Scientist: How does a binder grip a surface where greasy side chains lie among charged ones? The target is a lipocalin-like domain-containing protein from Flavobacteriaceae, and the binder is a nanobody, numbered sequentially rather than by an antibody scheme.

The target sequence is: MNKKILFFLFGIVLLGCAKNNPEEQLEHLTGYWEIDRVEITEDSVINYKVNATVDYIEFDGEEGFRKKVKPQFDGSYKTSEDIEEISAQIENDSLRLHYKTPFDEWTETVISAEEDKFSVLNRDGKIYHYTKFTSLLDENEEEK

The starting nanobody is: EVQLVESGGGLVQAGGSLRLSCVASGITISSNIMAWYRQPPGNERDWVATILNNDEPYADSVKGRFTVSRDNAKNTLYLQMNSLEPEDTATYYCWDHDNKIWGQGTLVTVSS

Here is the predicted structure of the unmutated complex.
């Protein structure tokens, strides 16, 4: 009775844990992402319903990039020339994303990252929530 | 009962220092996203600083003067405020993002 109940409860707790470690977080970041909402305070949340652009993030090991893409009605993507280089580092048990462009450098800390969503603490103190972008023509969509 | 209680506010001369405390009860804050906000008289609540593990972003107006920290053994969040200016006069609030809980606030008045 006690061991079976304890193992069951322990198993449920482990499965219900939303927080994942930094190495697992990094594994989820490659993909197409759209902004879902930006949290400023409990009373001040900016919700996004329709996005003209989507973020494409790709990592090869700890080095990667982010760029804006524009999904098209035919399922294709138009890309911009603006690329943000990203270096991912685990610092004090947090996954930190170091962004670099010719004009700026900044850092974001990953709060959580799962297959279909992630969130980050930005240098402006706001929390940015992203959801996995899926095109309506995903089954017929060409690569990238 | 879950609550956050700020203390350490008061009247201080410009150039002085204060340390604010925010004691949590009913929850453990050691791994939470915690923040300080302030509300100047007659104005909206403004972000001051946030702490997530060792990531400590600050508002531009307080960078280099304020330091956020926490003591897990005391379940307490701190704001060390140095080189205070009259513009820092406000009610300071502790915020726990994970639990969506505000403290009651502590008043800081900086005289010129």
């Amino acid at each position: 009775m006690n061991k079976k109940i304890l193992f069951f409860l322990f198993g449920i707790v482990l499965l219900g844990c939303a927080k994942n470690n930094p190495e697992e977080q990094l594994e989820h970041l490659t993909g197409y992402w759209e902004i879902d909402r930006v949290e400023i305070t409990e009373d001040s949340v900016i919700n996004y319903k329709v996005n003209a652009t989507v973020d494409y993030i790709e990592f090869d090991g700890e080095e990667g990039f982010r760029k804006k893409v524009k999904p098209q009605f035919d399922g294709s993507y138009k890309t911009s020339e603006d690329i943000e280089e990203i270096s991912a580092q685990i610092e004090n048990d947090s996954l930190r994303l170091h962004y670099k462009t010719p004009f700026d450098e900044w850092t974001e800390t990953v709060i959580s990252a799962e297959e279909d969503k992630f969130s980050v603490l930005n240098r402006d103190g706001k929390i940015y929530h992203y959801t996995k972008f899926t095109s309506l023509l995903d089954e017929n969509e060409e690569e990238k | 009962e879950v609550q956050l209680v700020e203390s350490g506010g008061g009247l201080v001369q410009a150039g002085g220092s204060l340390r604010l405390s925010c004691v949590a009860s009913g929850i453990t804050i050691s791994s939470n996203i915690m923040a300080w906000y302030r509300q100047p008289p007659g104005n909206e609540r403004d972000w001051v600083a946030t702490i997530l593990n060792n990531d400590e972003p600050y508002a531009d107006s307080v960078k280099g003067r304020f330091t956020v920290s926490r003591d897990n053994a005391k379940n307490t969040l701190y704001l060390q405020m140095n080189s205070l200016e009259p513009e820092d006069t406000a009610t300071y609030y502790c915020w726990d993002h994970d639990n969506k809980i505000w403290g009651q606030g502590t008043l800081v008045t900086v005289s010129s």

Colleague: The target's strands offer hydrophobic I111, L121 and I127, with E39, E42, D93 and R96 around them. The nanobody meets these with its CDR loops and part of its framework. Nothing here is measured; all structures and binding effects are computed.

Scientist: Take H97I, in CDR3. Does binding drop?

Colleague: Yes, predicted binding drops sharply, and we keep the starting design. H97 hydrogen-bonds to the target's E39 and rests against I127, whereas the variant finds no reliable placement. Isoleucine offers neither a hydrogen bond nor a flat ring, and either lack could matter.

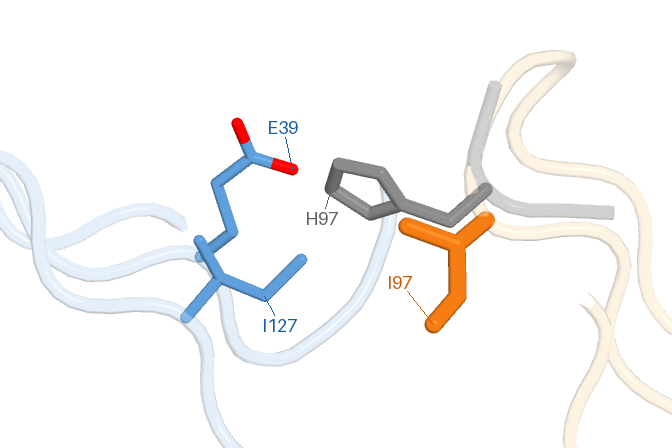
H97I near target E39 and I127, with the old side chain gray, the new one orange and target residues blue. Only one of the repeated predictions is pictured each time, with dashes for its possible hydrogen bonds; some don't hold up in repeat predictions, and the text doesn't count them.

Scientist: Would P57V/W95F/H97W be preferred over the starting design?

Colleague: Yes, it is predicted to bind better and becomes the working design. W97 gives up histidine's hydrogen bond but spreads across target E39, I40, T41 and I127. F95 keeps the contact with E42, while V57 in CDR2 keeps L121 and loses R123. The broader ring at 97 is a plausible contributor, but the three substitutions share the credit.

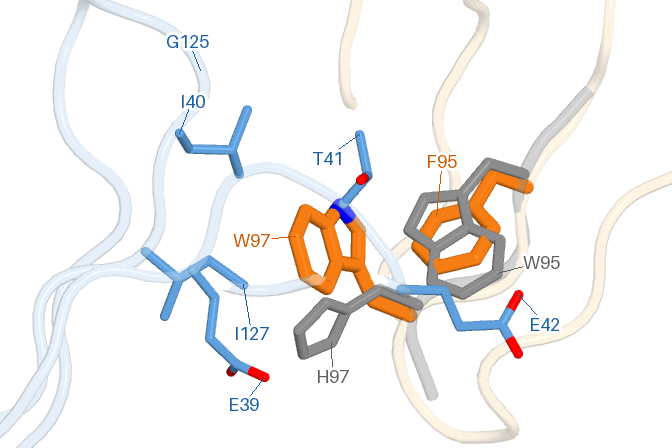
H97W and W95F beside target E39, I40, T41, E42 and I127.

Scientist: Is I33M, in CDR1, better or worse than the working design?

Colleague: Better in the model, so it is carried forward. In the working design I33 touches only the target's I111, while M33 also reaches I127. A longer, flexible hydrophobic chain seems suited to spanning the two.

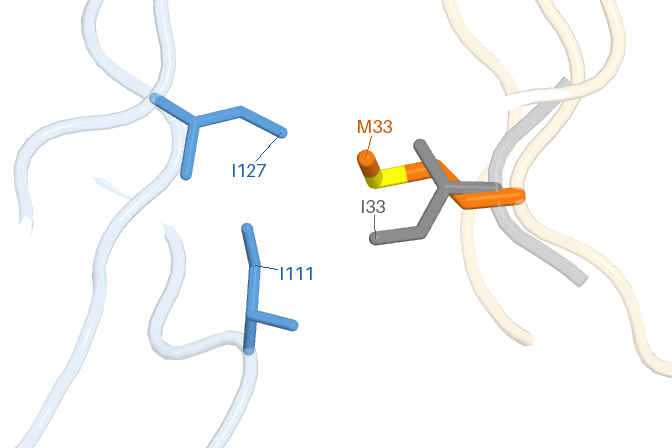
I33M beside target I111 and I127.

Scientist: Does binding fall with N53R/V57W/F95H?

Colleague: Yes, steeply, according to the prediction. No dependable bound arrangement emerges to replace N53's contacts with target D93 and S94, V57's with L121 and F95's with E42. Extra bulk in CDR2 might crowd the site, but no single substitution can be blamed.

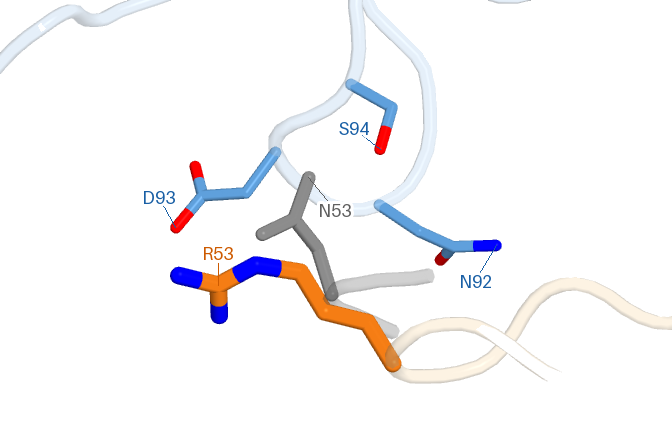
N53R near target N92, D93 and S94.

Scientist: Would you choose L52F, in CDR2, over the working design?

Colleague: No, the working design is expected to bind better. F52 retains leucine's contact with target I111 and adds T109, but its neighbours suffer. The binder's N53 stops packing against D93, N54 loses its backbone hydrogen bond with N92, and D55 loses its bond to T109. The ring may be nudging the loop out of position.

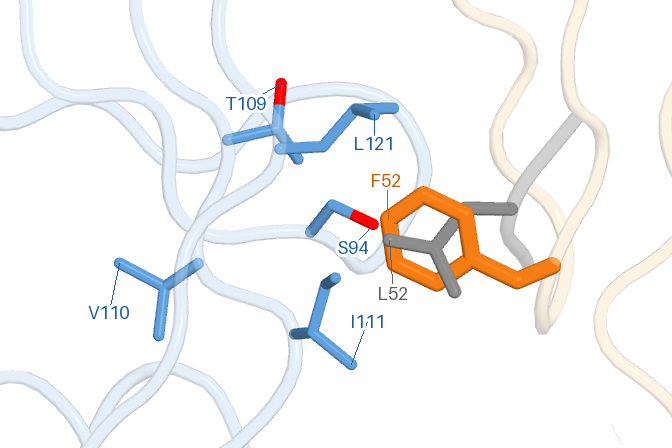
L52F among target S94, T109, I111 and L121.

Scientist: Which way does T50D move binding?

Colleague: Far down in the prediction. T50, in CDR2, sits against the target's L121, and with aspartate the complex has no convincing fit. The likely cost is pulling a charged group out of water to face a hydrocarbon side chain.

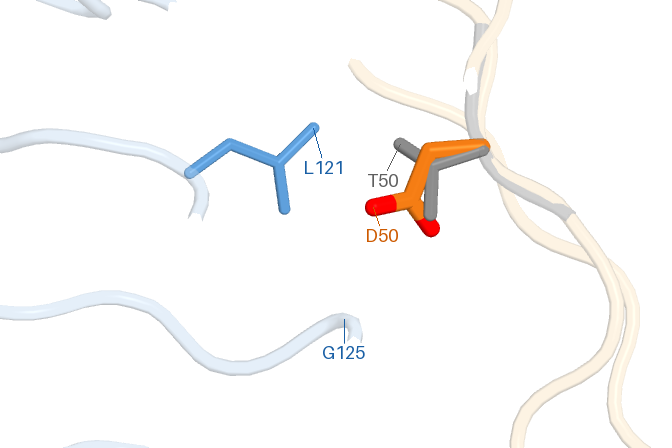
T50D laid onto the earlier design's pose, near target L121 and G125.

Scientist: Judge N54G/D55T/W97H. Does binding drop?

Colleague: Yes, the model has it dropping. G54 keeps the backbone bond with target N92 but loses asparagine's packing there and its bond to D93. T55 trades a salt bridge with R96 and a bond to T109 for packing on R96 and a bond to S94. H97 touches I127 alone, giving up E39 and T41. These losses come together, so their separate costs are unknown.

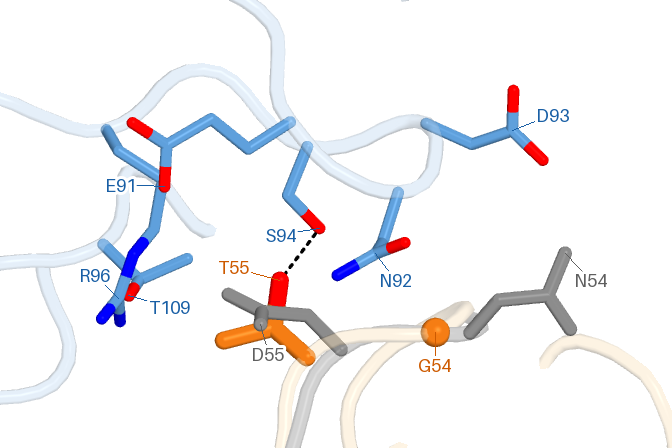
D55T and N54G near target N92, D93, S94, R96 and T109.

Scientist: Is S31L/E56S/F95Y preferable?

Colleague: No; neither is predicted to bind better, so the working design stays. Residue 31 only grazes target K19 either way. Residue 56 bonds to R96 through its backbone, which serine can also supply. Y95 adds a hydrogen bond to E42's backbone, while the binder's D55 loses its bond to T109, with no evident net benefit.

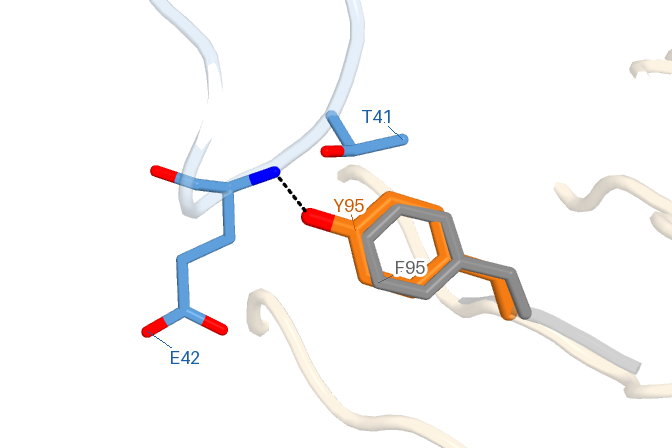
F95Y beside target T41 and E42.

Scientist: Suppose I order D55V. Is it better or worse?

Colleague: Better; predicted binding improves, and this becomes the working design. Aspartate's salt bridge with target R96, hydrogen bond to T109 and contacts with N92 and S94 give way to valine packing against R96 and T109. The binder's L52 also gains T109, and V57 gains R123. Salt bridges must compete with water, so a compact nonpolar group against the carbon parts of arginine and threonine may be worth more.

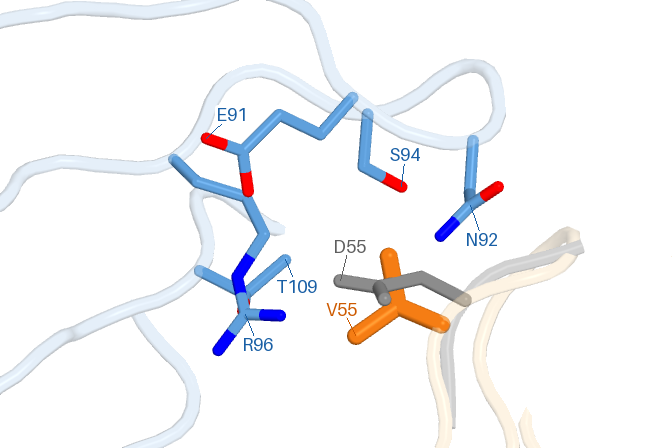
D55V among target N92, S94, R96 and T109.

Scientist: Does restoring tryptophan with F95W weaken binding?

Colleague: No, it holds steady in the model, and F95 stays. Both rings lie against target E42. Elsewhere the binder's Y37 and W97 pick up I40 and W102 picks up T41, while K100 stops packing against E42. Ring size seems to matter little here, which also suggests W95F did not drive the earlier gain.

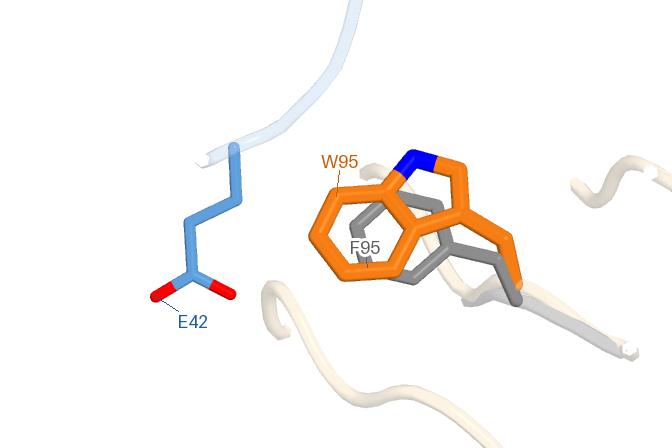
F95W beside target E42.

Scientist: Would N53K be preferred?

Colleague: No, the two are computed to bind about equally, and N53 stays. Lysine still packs against target D93 and bonds to its backbone, but forms no salt bridge. The bond to S94 goes, as does N54's backbone bond with N92, while the binder's Y37 gains one to I40. A positive charge appears tolerated but unrewarded.

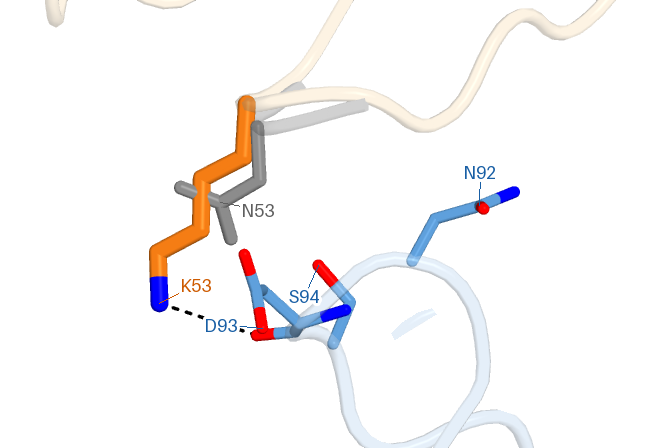
N53K near target N92, D93 and S94.

Scientist: Is V55A/Y58E/K100G better or worse?

Colleague: Much worse, the model says. A55 only brushes the target where valine packed against R96 and T109, and the binder's L52 and V57 lose T109 and R123. E58 lacks even tyrosine's faint contact with R123. G100, in CDR3, gives up the salt bridge with E39 and most contact with E42. Both loops lose purchase, and either could account for the fall.

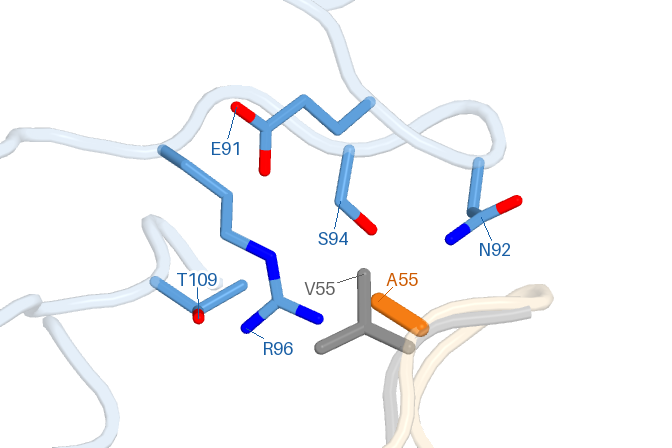
V55A near target E91, N92, S94, R96 and T109.

Scientist: And does binding drop with V57N?

Colleague: Yes, the predicted loss is large. N57 still touches target L121 and gains a hydrogen bond to R96, but leaves R123. Along the loop, the binder's N53 stops packing against D93, and N54 loses its bonds with N92 and D93. A polar amide probably suits the leucine poorly and shifts CDR2.

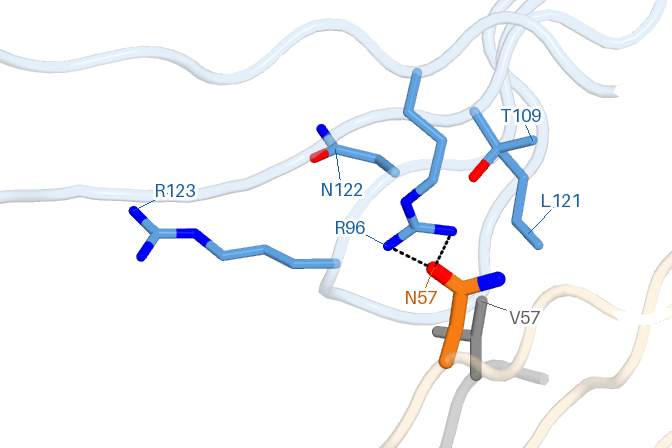
V57N among target R96, L121 and R123.

Scientist: Would you take S31D/N53F/D98W over the working design?

Colleague: No, the working design is far ahead in the prediction. Residue 31 loses its backbone bond to target K19, and W98, in CDR3, makes no lasting contact where aspartate skimmed K19. F53 abandons D93 and S94 for N20, and N54 loses its bonds with N92 and D93. New contacts from the binder's Y37 and W97 to I40 do not compensate. Losing the polar network is a plausible cause, though it is not isolated.

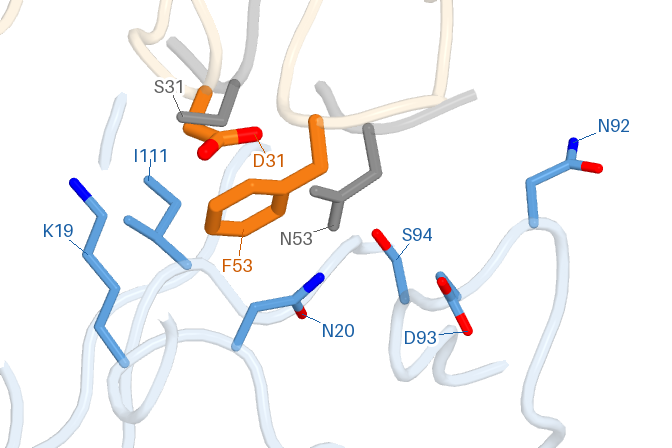
N53F and S31D near target K19, N20, D93 and S94.

Scientist: How does L52I/V55I/D98K compare?

Colleague: Worse; modelled binding drops. I52 keeps target I111, and I55 keeps R96 and adds E91, but both lose T109. K98 finds no stable partner. The binder's N53 loses D93 and N54 its backbone bond with N92, although Y37 and W102 gain I40 and T41. Side-chain shape may matter in CDR2 as well as greasiness, but the substitutions cannot be separated.

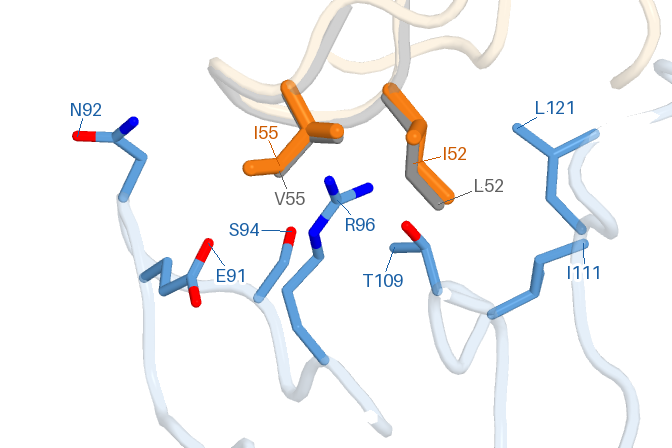
V55I and L52I near target E91, R96, T109 and I111.

Scientist: Does N53D lower binding?

Colleague: Yes, it is predicted to. D53 keeps the bond to target S94 but loses both contacts with D93. N54's backbone bond with N92 goes and Y37 gains one to I40, but that also happens with the harmless N53K. Repulsion between the two aspartates is therefore the likelier explanation.

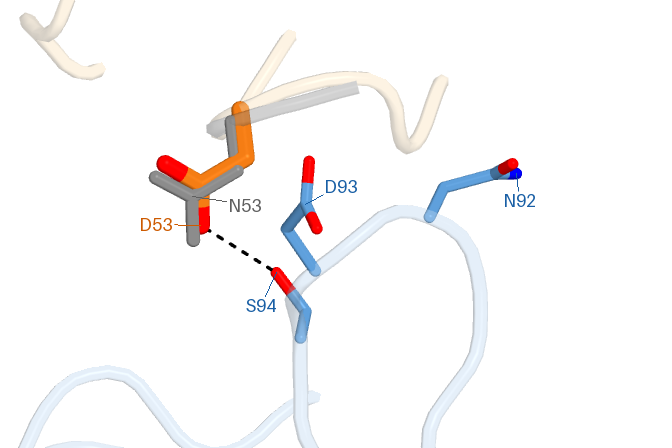
N53D beside target N92, D93 and S94.

Scientist: Which design comes out best overall?

Colleague: The one carrying I33M/D55V/P57V/W95F/H97W. It is predicted to bind far better than the start, with a confidently modelled interface.

Its sequence is: EVQLVESGGGLVQAGGSLRLSCVASGITISSNMMAWYRQPPGNERDWVATILNNVEVYADSVKGRFTVSRDNAKNTLYLQMNSLEPEDTATYYCFDWDNKIWGQGTLVTVSS

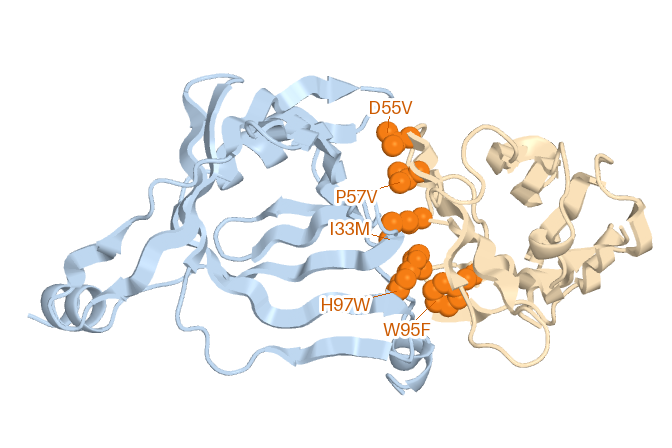
The final complex, with the target pale blue, the binder pale orange and side chains that differ from the start as orange spheres.

Scientist: So what does this target want from a binder?

Colleague: The predictions favor well-fitted packing over the strands. On the binder, that means flexible M33 across target I111 and I127, uncharged T50 against L121, L52 against T109 and I111, and compact valines at 55 and 57 against R96, T109, L121 and R123. Broad W97 covers E39, T41 and I127, and either phenylalanine or tryptophan serves at 95 against E42.

Polar contacts complete the modelled interface. The binder's N53 and N54 engage target N92, D93 and S94, with lysine an acceptable alternative at 53, and K100 pairs with E39. Framework Y37, W47 and W102 also touch the target but are never varied.

The predictions argue against aspartate at 50 or 53, phenylalanine at 52, asparagine at 57 and isoleucine at 97. They also favor judging a new hydrogen bond or salt bridge by whether the surrounding loop stays seated.